Interviewer: The target is a winged helix DNA-binding domain-containing protein, with this sequence: MKNIISNINKAFDHRIRLGIMSVLMVNEYADFTTLKELLGATDGNIASHVKALEKADYIKVEKSFIDRKPNTRYSATKSGRQDFQKHIDAIENLLKKNYKKS

The starting minibinder has this sequence: SPLKYLLKIIDVIAMFARDNVDLAVRFMLYLKRKSPRKFEVLTKGPGVGKHIAAAFARSGVSKENARRVLDRMRDYFSEETKKNIEDFINQ

The predicted pose of the binder on its target:
């Protein structure tokens, strides 16, 4: 491995995207309102990050109706879960090198 | 720097703790299961407790919710980390 920082996944190197994936790693799904409230972000900010994660195939978007009202929920894909775990592992390896050298 | 990535994780925990203490605790326990060394640094690393308190302040975590996180995670936190969070609560 040439550089531990090169293993950091840029798709998750943003507070809101990290937060979205973190919710979806511990919850089976979340809707737009839940993500917005938990992350303290604007509609446009959440929508932009969700779109980026969907384009990367890291989340799945499921559109449905609840009581004839539109409802959208999100869940992590298999590749999203795997790549998020790799991102977390890369951060762990950075911490190991710093503390082991003490 | 490795610290900047740890601080992003701490910020996520604080955002969760602001509105949903159970989610914050479940995410920390997810980290314990998947990245035990990161969990050790997060809960016991020298100086990390000050970063947690600062993140609680930045995210607007109430003193009540900070107490709930502290109580649910008490057995994992070092004495230094507990003291830093208690200092935030008692301000």
């Amino acid at each position: 491995m040439k550089n531990i920082i090169s293993n950091i996944n840029k798709a998750f190197d943003h507070r809101i995207r990290l937060g979205i994936m973190s919710v979806l790693m511990v919850n089976e799904y979340a809707d737009f309102t839940t993500l917005k409230e938990l992350l303290g972000a604007t509609d446009g900010n959440i929508a932009s990050h969700v779109k980026a994660l969907e384009k990367a195939d890291y989340i799945k978007v499921e559109k449905s109706f609840i009581d004839r009202k539109p409802n959208t929920r999100y869940s992590a894909t298999k590749s999203g879960r795997q790549d998020f775990q790799k991102h977390i592992d890369a951060i762990e390896n950075l911490l190991k090198k710093n503390y082991k050298k003490s | 720097s490795p610290l900047k990535y740890l601080l992003k994780i701490i910020d996520v925990i604080a955002m969760f703790a602001r509105d949903n203490v159970d989610l914050a605790v479940r995410f920390m326990l997810y980290l314990k299961r998947k990245s035990p060394r990161k969990f050790e640094v997060l809960t016991k690393g020298p100086g990390v407790g000050k970063h947690i308190a600062a993140a609680f302040a930045r995210s607007g975590v109430s003193k009540e919710n900070a107490r709930r996180v502290l109580d649910r995670m008490r057995d994992y936190f070092s004495e230094e980390t507990k003291k830093n969070i208690e200092d935030f609560i008692n301000q």

Where do they meet?

Designer: Mostly along the target's helices. Binder helix 1 runs from target Ile91, Leu94 and Leu95 past Asp13 to Ser22, Val23 and Leu39. Helix 2 covers the area around target Val26, and helix 3 lies against target Glu92. Every structure and outcome here is computed, with no binding measurements behind it.

Interviewer: Would the binder substitution Asn20Trp strengthen the grip on the target?

Designer: No, it is predicted to weaken the grip. Binder Asn20 sits in a loop and only grazes target Leu38. With tryptophan, the binder cannot be placed reliably. The large ring may not suit the loop, but the contacts don't settle the cause.

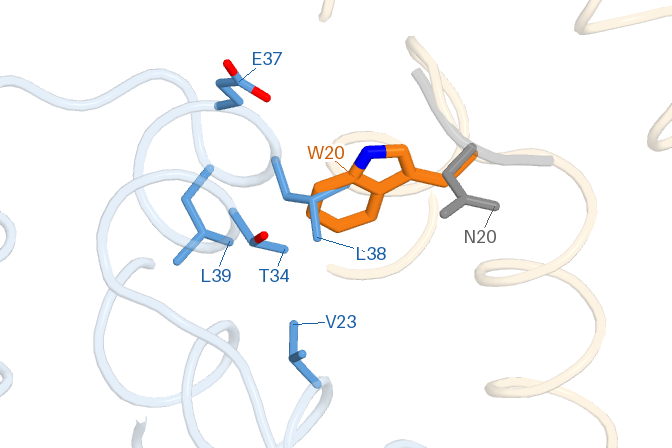
Asn20Trp is overlaid on the earlier pose near target Val23, Glu37 and Leu38, with the old side chain gray, the new one orange and target residues blue. Only one of the repeated predictions is pictured each time, with dashes for its possible hydrogen bonds; a bond that most other predictions lack is treated as absent in the text.

Interviewer: Is the Phe16Ile candidate a stronger or weaker binder than the starting design?

Designer: Weaker, by prediction. Phe16, on binder helix 1, rests against target Ser22 and Val23, and the candidate has no dependable bound structure. A shorter, branched side chain probably cannot cover that surface as the ring does.

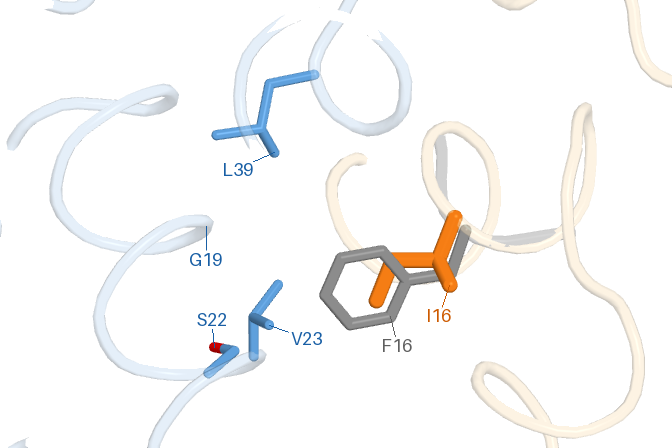
Phe16Ile is overlaid on the earlier pose beside target Ser22 and Val23.

Interviewer: Is Phe27Ile tolerated without loss of affinity?

Designer: No, predicted affinity falls. Phe27 reaches from binder helix 2 to target Ser22 and Val26. With isoleucine the binder's placement is uncertain, which suggests that being hydrophobic is not enough here and that the ring's shape matters.

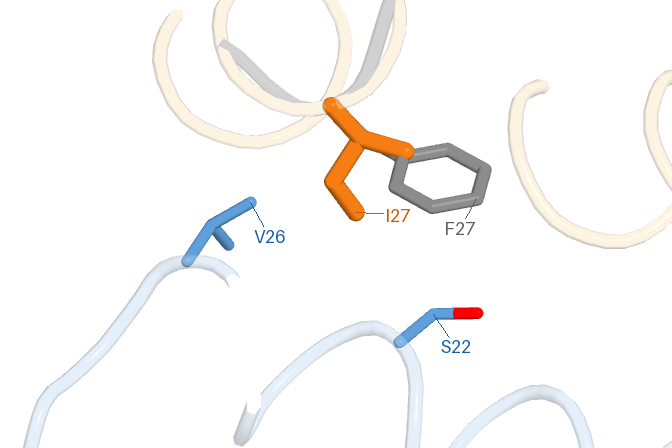
Phe27Ile is overlaid on the earlier pose beside target Ser22 and Val26.

Interviewer: Would Leu23Met tighten the binder's hold?

Designer: No, the modelled hold weakens, so the starting design stays. Leu23, on binder helix 2, leans on target Leu38, and methionine leaves no clear binding arrangement. Its flexible chain may fill that space less firmly than leucine does.

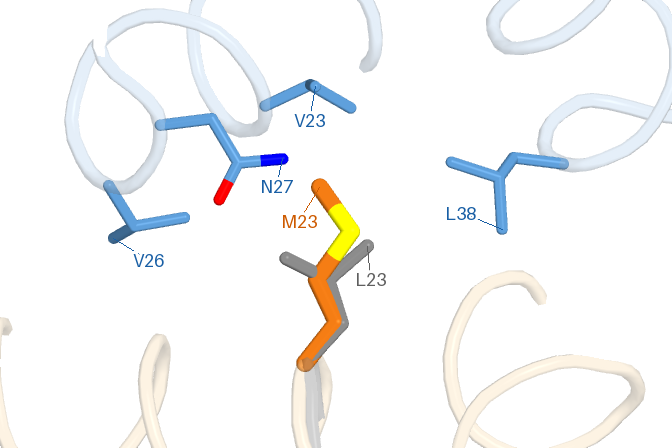
Leu23Met is overlaid on the earlier pose near target Val23, Val26 and Leu38.

Interviewer: Is Lys8Gln stronger or weaker than the starting design?

Designer: Much stronger in the prediction, and it becomes the best design so far. Lys8, on binder helix 1, forms a salt bridge with target Asp13. Glutamine hydrogen-bonds to that aspartate instead, while binder Lys4, a turn away, takes up the salt bridge. The gain plausibly comes from giving the aspartate both partners without crowding positive charges together.

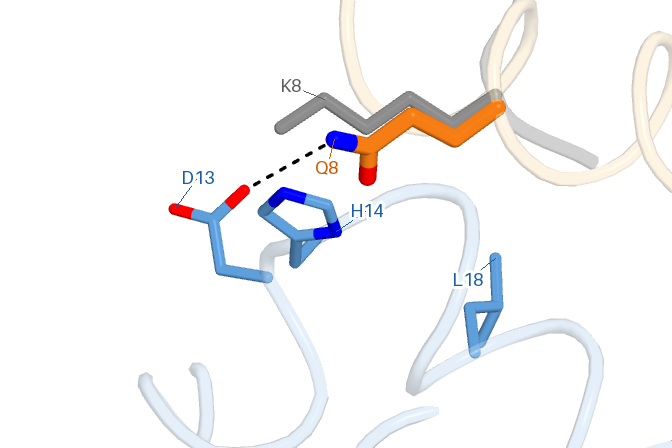
Lys8Gln is shown with target Asp13, His14 and Leu18.

Interviewer: Can that design take Phe27Tyr without losing affinity?

Designer: Yes, computed affinity is about unchanged, and phenylalanine stays. In this design binder Phe27 touches target Ser22, Val26 and Phe84. Tyrosine keeps the first two and adds a hydrogen bond to the serine, but loses the third. Those changes may offset each other. Set beside isoleucine, this points to a preference for an aromatic ring.

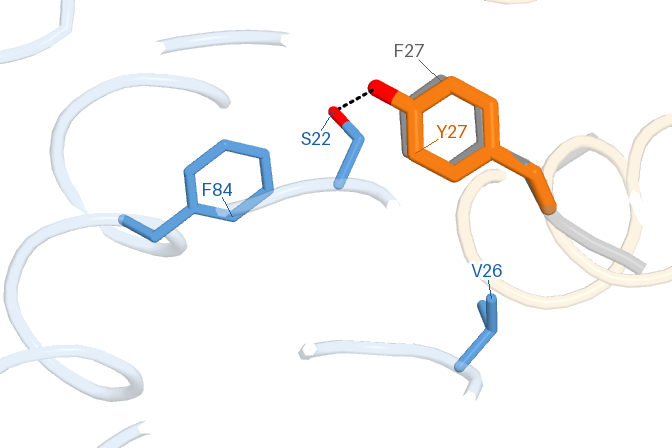
Phe27Tyr is shown with target Ser22, Val26 and Phe84.

Interviewer: Would Asp19Val strengthen the grip?

Designer: Yes, it strengthens predicted binding and is carried forward with Gln8. Asp19, on binder helix 1, hardly reaches target Glu37, whereas valine settles against both Glu37 and Leu38. Removing a negative charge near a glutamate and adding nonpolar surface could both help. The gain comes even though binder Arg18 loses its hydrogen bond to the target Leu38 backbone and binder Lys38 loses contact with target Glu92.

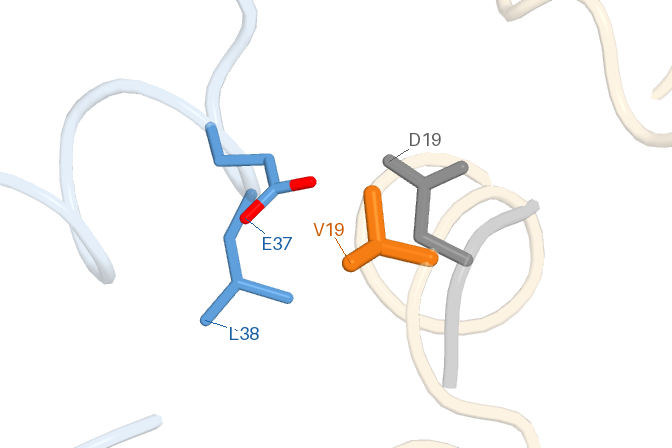
Asp19Val is shown with target Glu37 and Leu38.

Interviewer: Is Arg26Lys stronger or weaker than the best design so far?

Designer: Neither, it is predicted to be about on par, so arginine remains. Arg26, on binder helix 2, hydrogen-bonds to target Asn27 and the backbone of target Val26. Lysine makes both bonds and also rests against the valine, so either long, positively charged donor seems to serve.

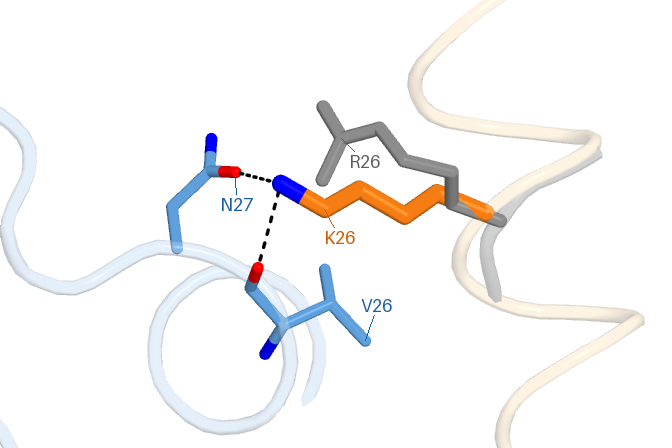
Arg26Lys is shown with target Val26 and Asn27.

Interviewer: Is Phe16Gly tolerated?

Designer: No, a great deal of predicted affinity is lost. The binder's ring no longer covers target Ser22 and Val23, and glycine makes no lasting contact in its place. Glycine may also loosen helix 1, but since isoleucine falls short too, the ring itself probably matters.

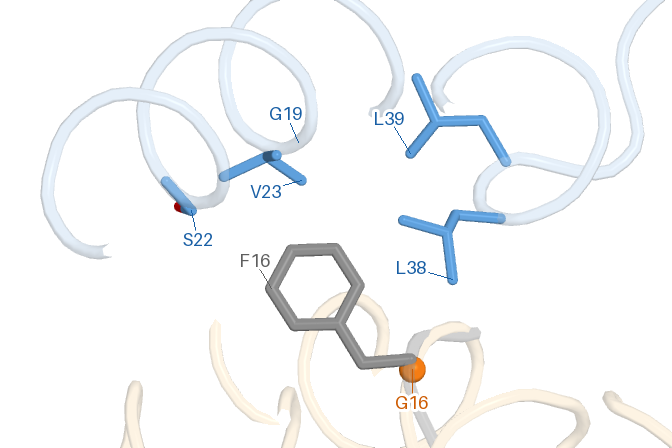
Phe16Gly is shown with target Gly19, Ser22 and Val23.

Interviewer: Would Tyr5Pro improve the hold on the target?

Designer: No, it sharply weakens the modelled hold. Tyr5, early in binder helix 1, lies against target Ile8, Ile91 and Leu94. Proline keeps the latter two but misses Ile8, and it lacks the backbone NH of other residues. Farther off, binder Arg37 loses its backbone hydrogen bond to target Glu92. New contacts from binder Val41 and Pro46 to target Leu95 and Tyr99 apparently do not compensate.

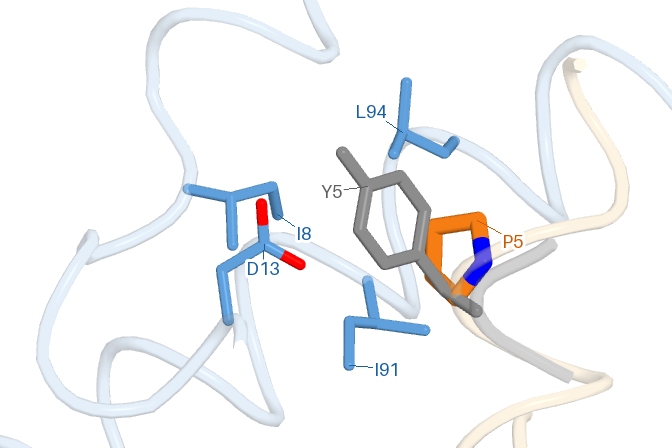
Tyr5Pro is shown with target Ile8, Ile91 and Leu94.

Interviewer: Does Tyr5Gln make a stronger or weaker binder?

Designer: A far weaker one, as computed. Glutamine keeps target Ile91 but trades Ile8 and Leu94 for His87 and Ala90. Some packing is gained elsewhere, yet binder Ser35 and Arg37 lose their hydrogen bonds to target Glu92, and binder Pro2 leaves target Asn98. Glutamine suits helices, so the missing ring is a likelier common cause than anything peculiar to proline.

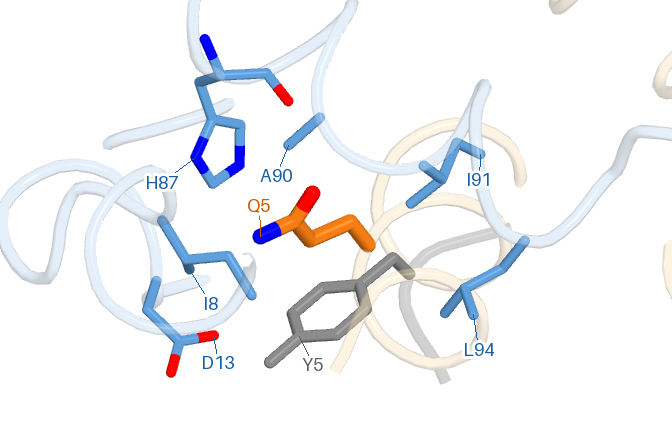
Tyr5Gln is shown with target Ile8, His87, Ala90, Ile91 and Leu94.

Interviewer: Does affinity survive Ser35Ala?

Designer: Yes, it is expected to stay about the same, and the substitution is not kept. Ser35, in the binder loop before helix 3, hydrogen-bonds to target Glu92. Alanine only brushes target Ile88 and Glu92. That bond seems to add little, perhaps because water can replace it.

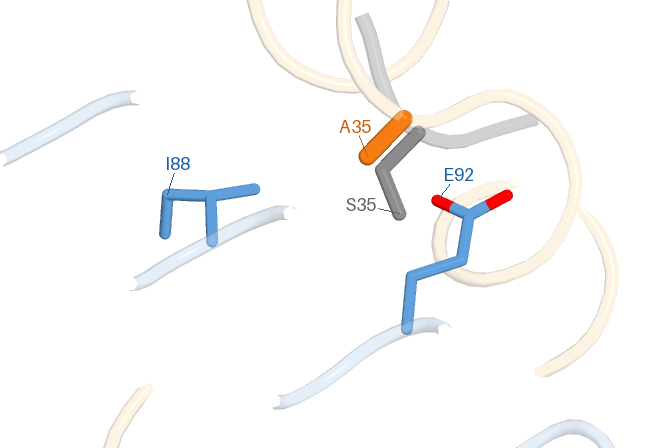
Ser35Ala is shown with target Ile88 and Glu92.

Interviewer: Would Arg26Met strengthen binding?

Designer: No, predicted binding is far weaker, and no trustworthy bound arrangement emerges. Methionine is long, but its uncharged side chain cannot donate the hydrogen bonds arginine makes to target Val26 and Asn27. Since lysine is tolerated, the charged, donating tip is probably what counts.

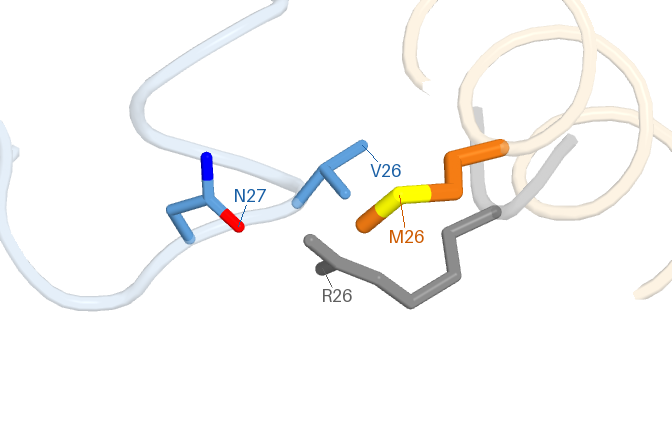
Arg26Met is shown with target Val26 and Asn27.

Interviewer: Is the Glu40Trp candidate stronger or weaker than the best design so far?

Designer: Neither, the prediction puts them about level, so glutamate stays. Glu40, on binder helix 3, has no persistent target contact. Tryptophan reaches target Lys101, but touching a probably mobile residue near the chain's end may be worth little.

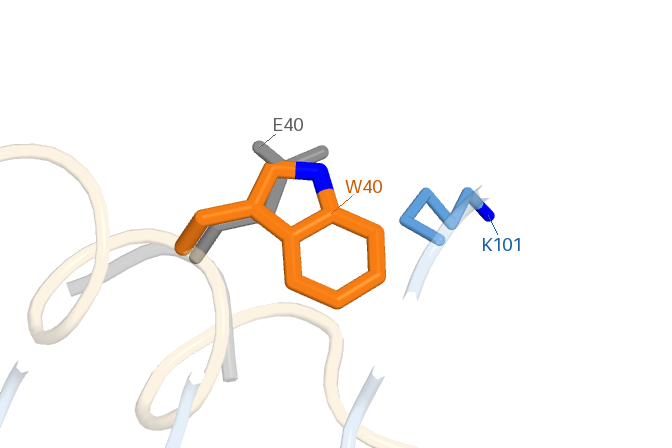
Glu40Trp is shown with target Lys101.

Interviewer: Is Tyr5Leu accepted without a cost in affinity?

Designer: No, modelled affinity drops. Leucine meets target His87 and Ala90 in place of Ile8, Ile91 and Leu94. Binder Ile9 gains target Ile88, but binder Pro2, Ser35 and Lys38 lose contacts. The penalty is smaller than with proline or glutamine, though all three miss target Ile8, which suggests that tyrosine's reach matters.

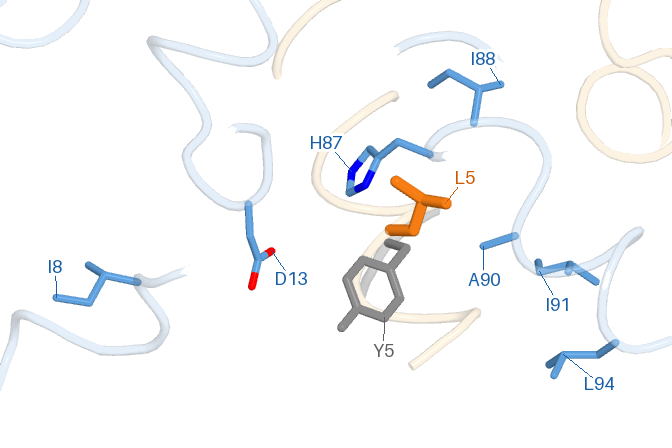
Tyr5Leu is shown with target Ile8, His87, Ala90, Ile91 and Leu94.

Interviewer: Would Lys38Leu strengthen the grip?

Designer: Yes, it greatly strengthens predicted binding, and it is kept. Lys38, on binder helix 3, hydrogen-bonds to the backbone of target Ile88 and lies against target Ile91 and Leu95. Leucine instead sits against target Glu92 and hydrogen-bonds to it through its own backbone. Binder Ile9 gains target Ile91 and binder Phe27 regains target Phe84, while binder Ser35 loses its bond to the glutamate. Taking a charge out of largely nonpolar surroundings may let the helices seat better.

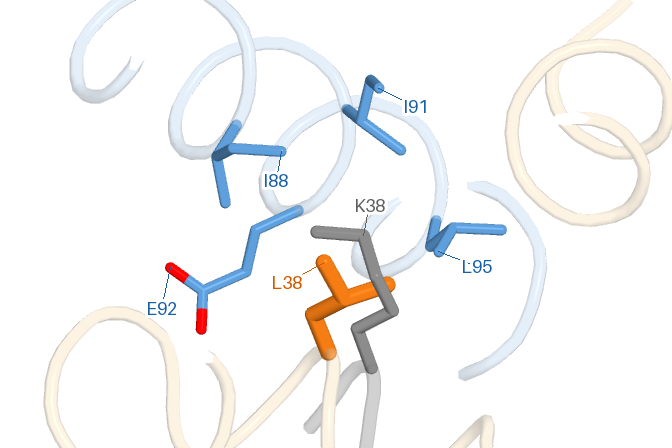
Lys38Leu is shown with target Ile88, Ile91, Glu92 and Leu95.

Interviewer: Which design is best overall?

Designer: The one carrying Lys8Gln, Asp19Val and Lys38Leu. It is predicted to bind far better than the start, with a confidently modelled interface. Its sequence is: SPLKYLLQIIDVIAMFARVNVDLAVRFMLYLKRKSPRLFEVLTKGPGVGKHIAAAFARSGVSKENARRVLDRMRDYFSEETKKNIEDFINQ

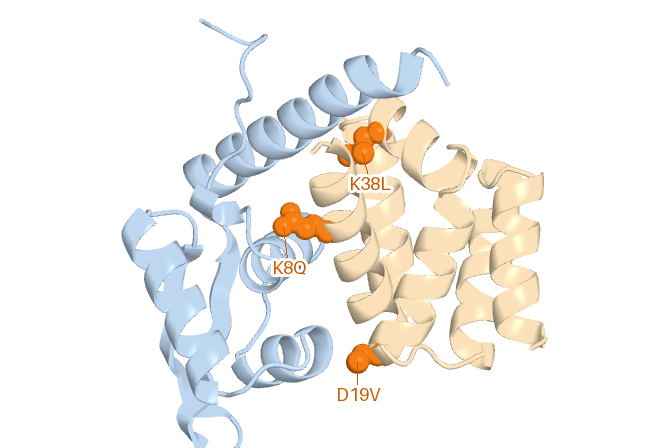
The whole final complex shows the target in pale blue and the binder in pale orange, with Lys8Gln, Asp19Val and Lys38Leu as orange spheres.

Interviewer: What does this target want from a binder?

Designer: The predictions favor aromatic rings at three binder positions: Tyr5 against target Ile8, Ile91 and Leu94, Phe16 against target Ser22 and Val23, and phenylalanine or tyrosine at 27 against target Ser22 and Val26. They favor aliphatic side chains at binder Val19 and Leu23, beside target Leu38, and at binder Leu38, beside target Glu92. For polar contacts, they favor binder Gln8 with Lys4 at target Asp13, and arginine or lysine at binder position 26 for target Asn27 and the Val26 backbone.

They disfavor replacing those rings with smaller side chains, as well as methionine at binder position 23 or 26 and tryptophan at 20. The original charged residues at binder positions 8, 19 and 38 all fare worse than their neutral replacements, so a charge at this interface is worth questioning even when it makes a salt bridge or hydrogen bond.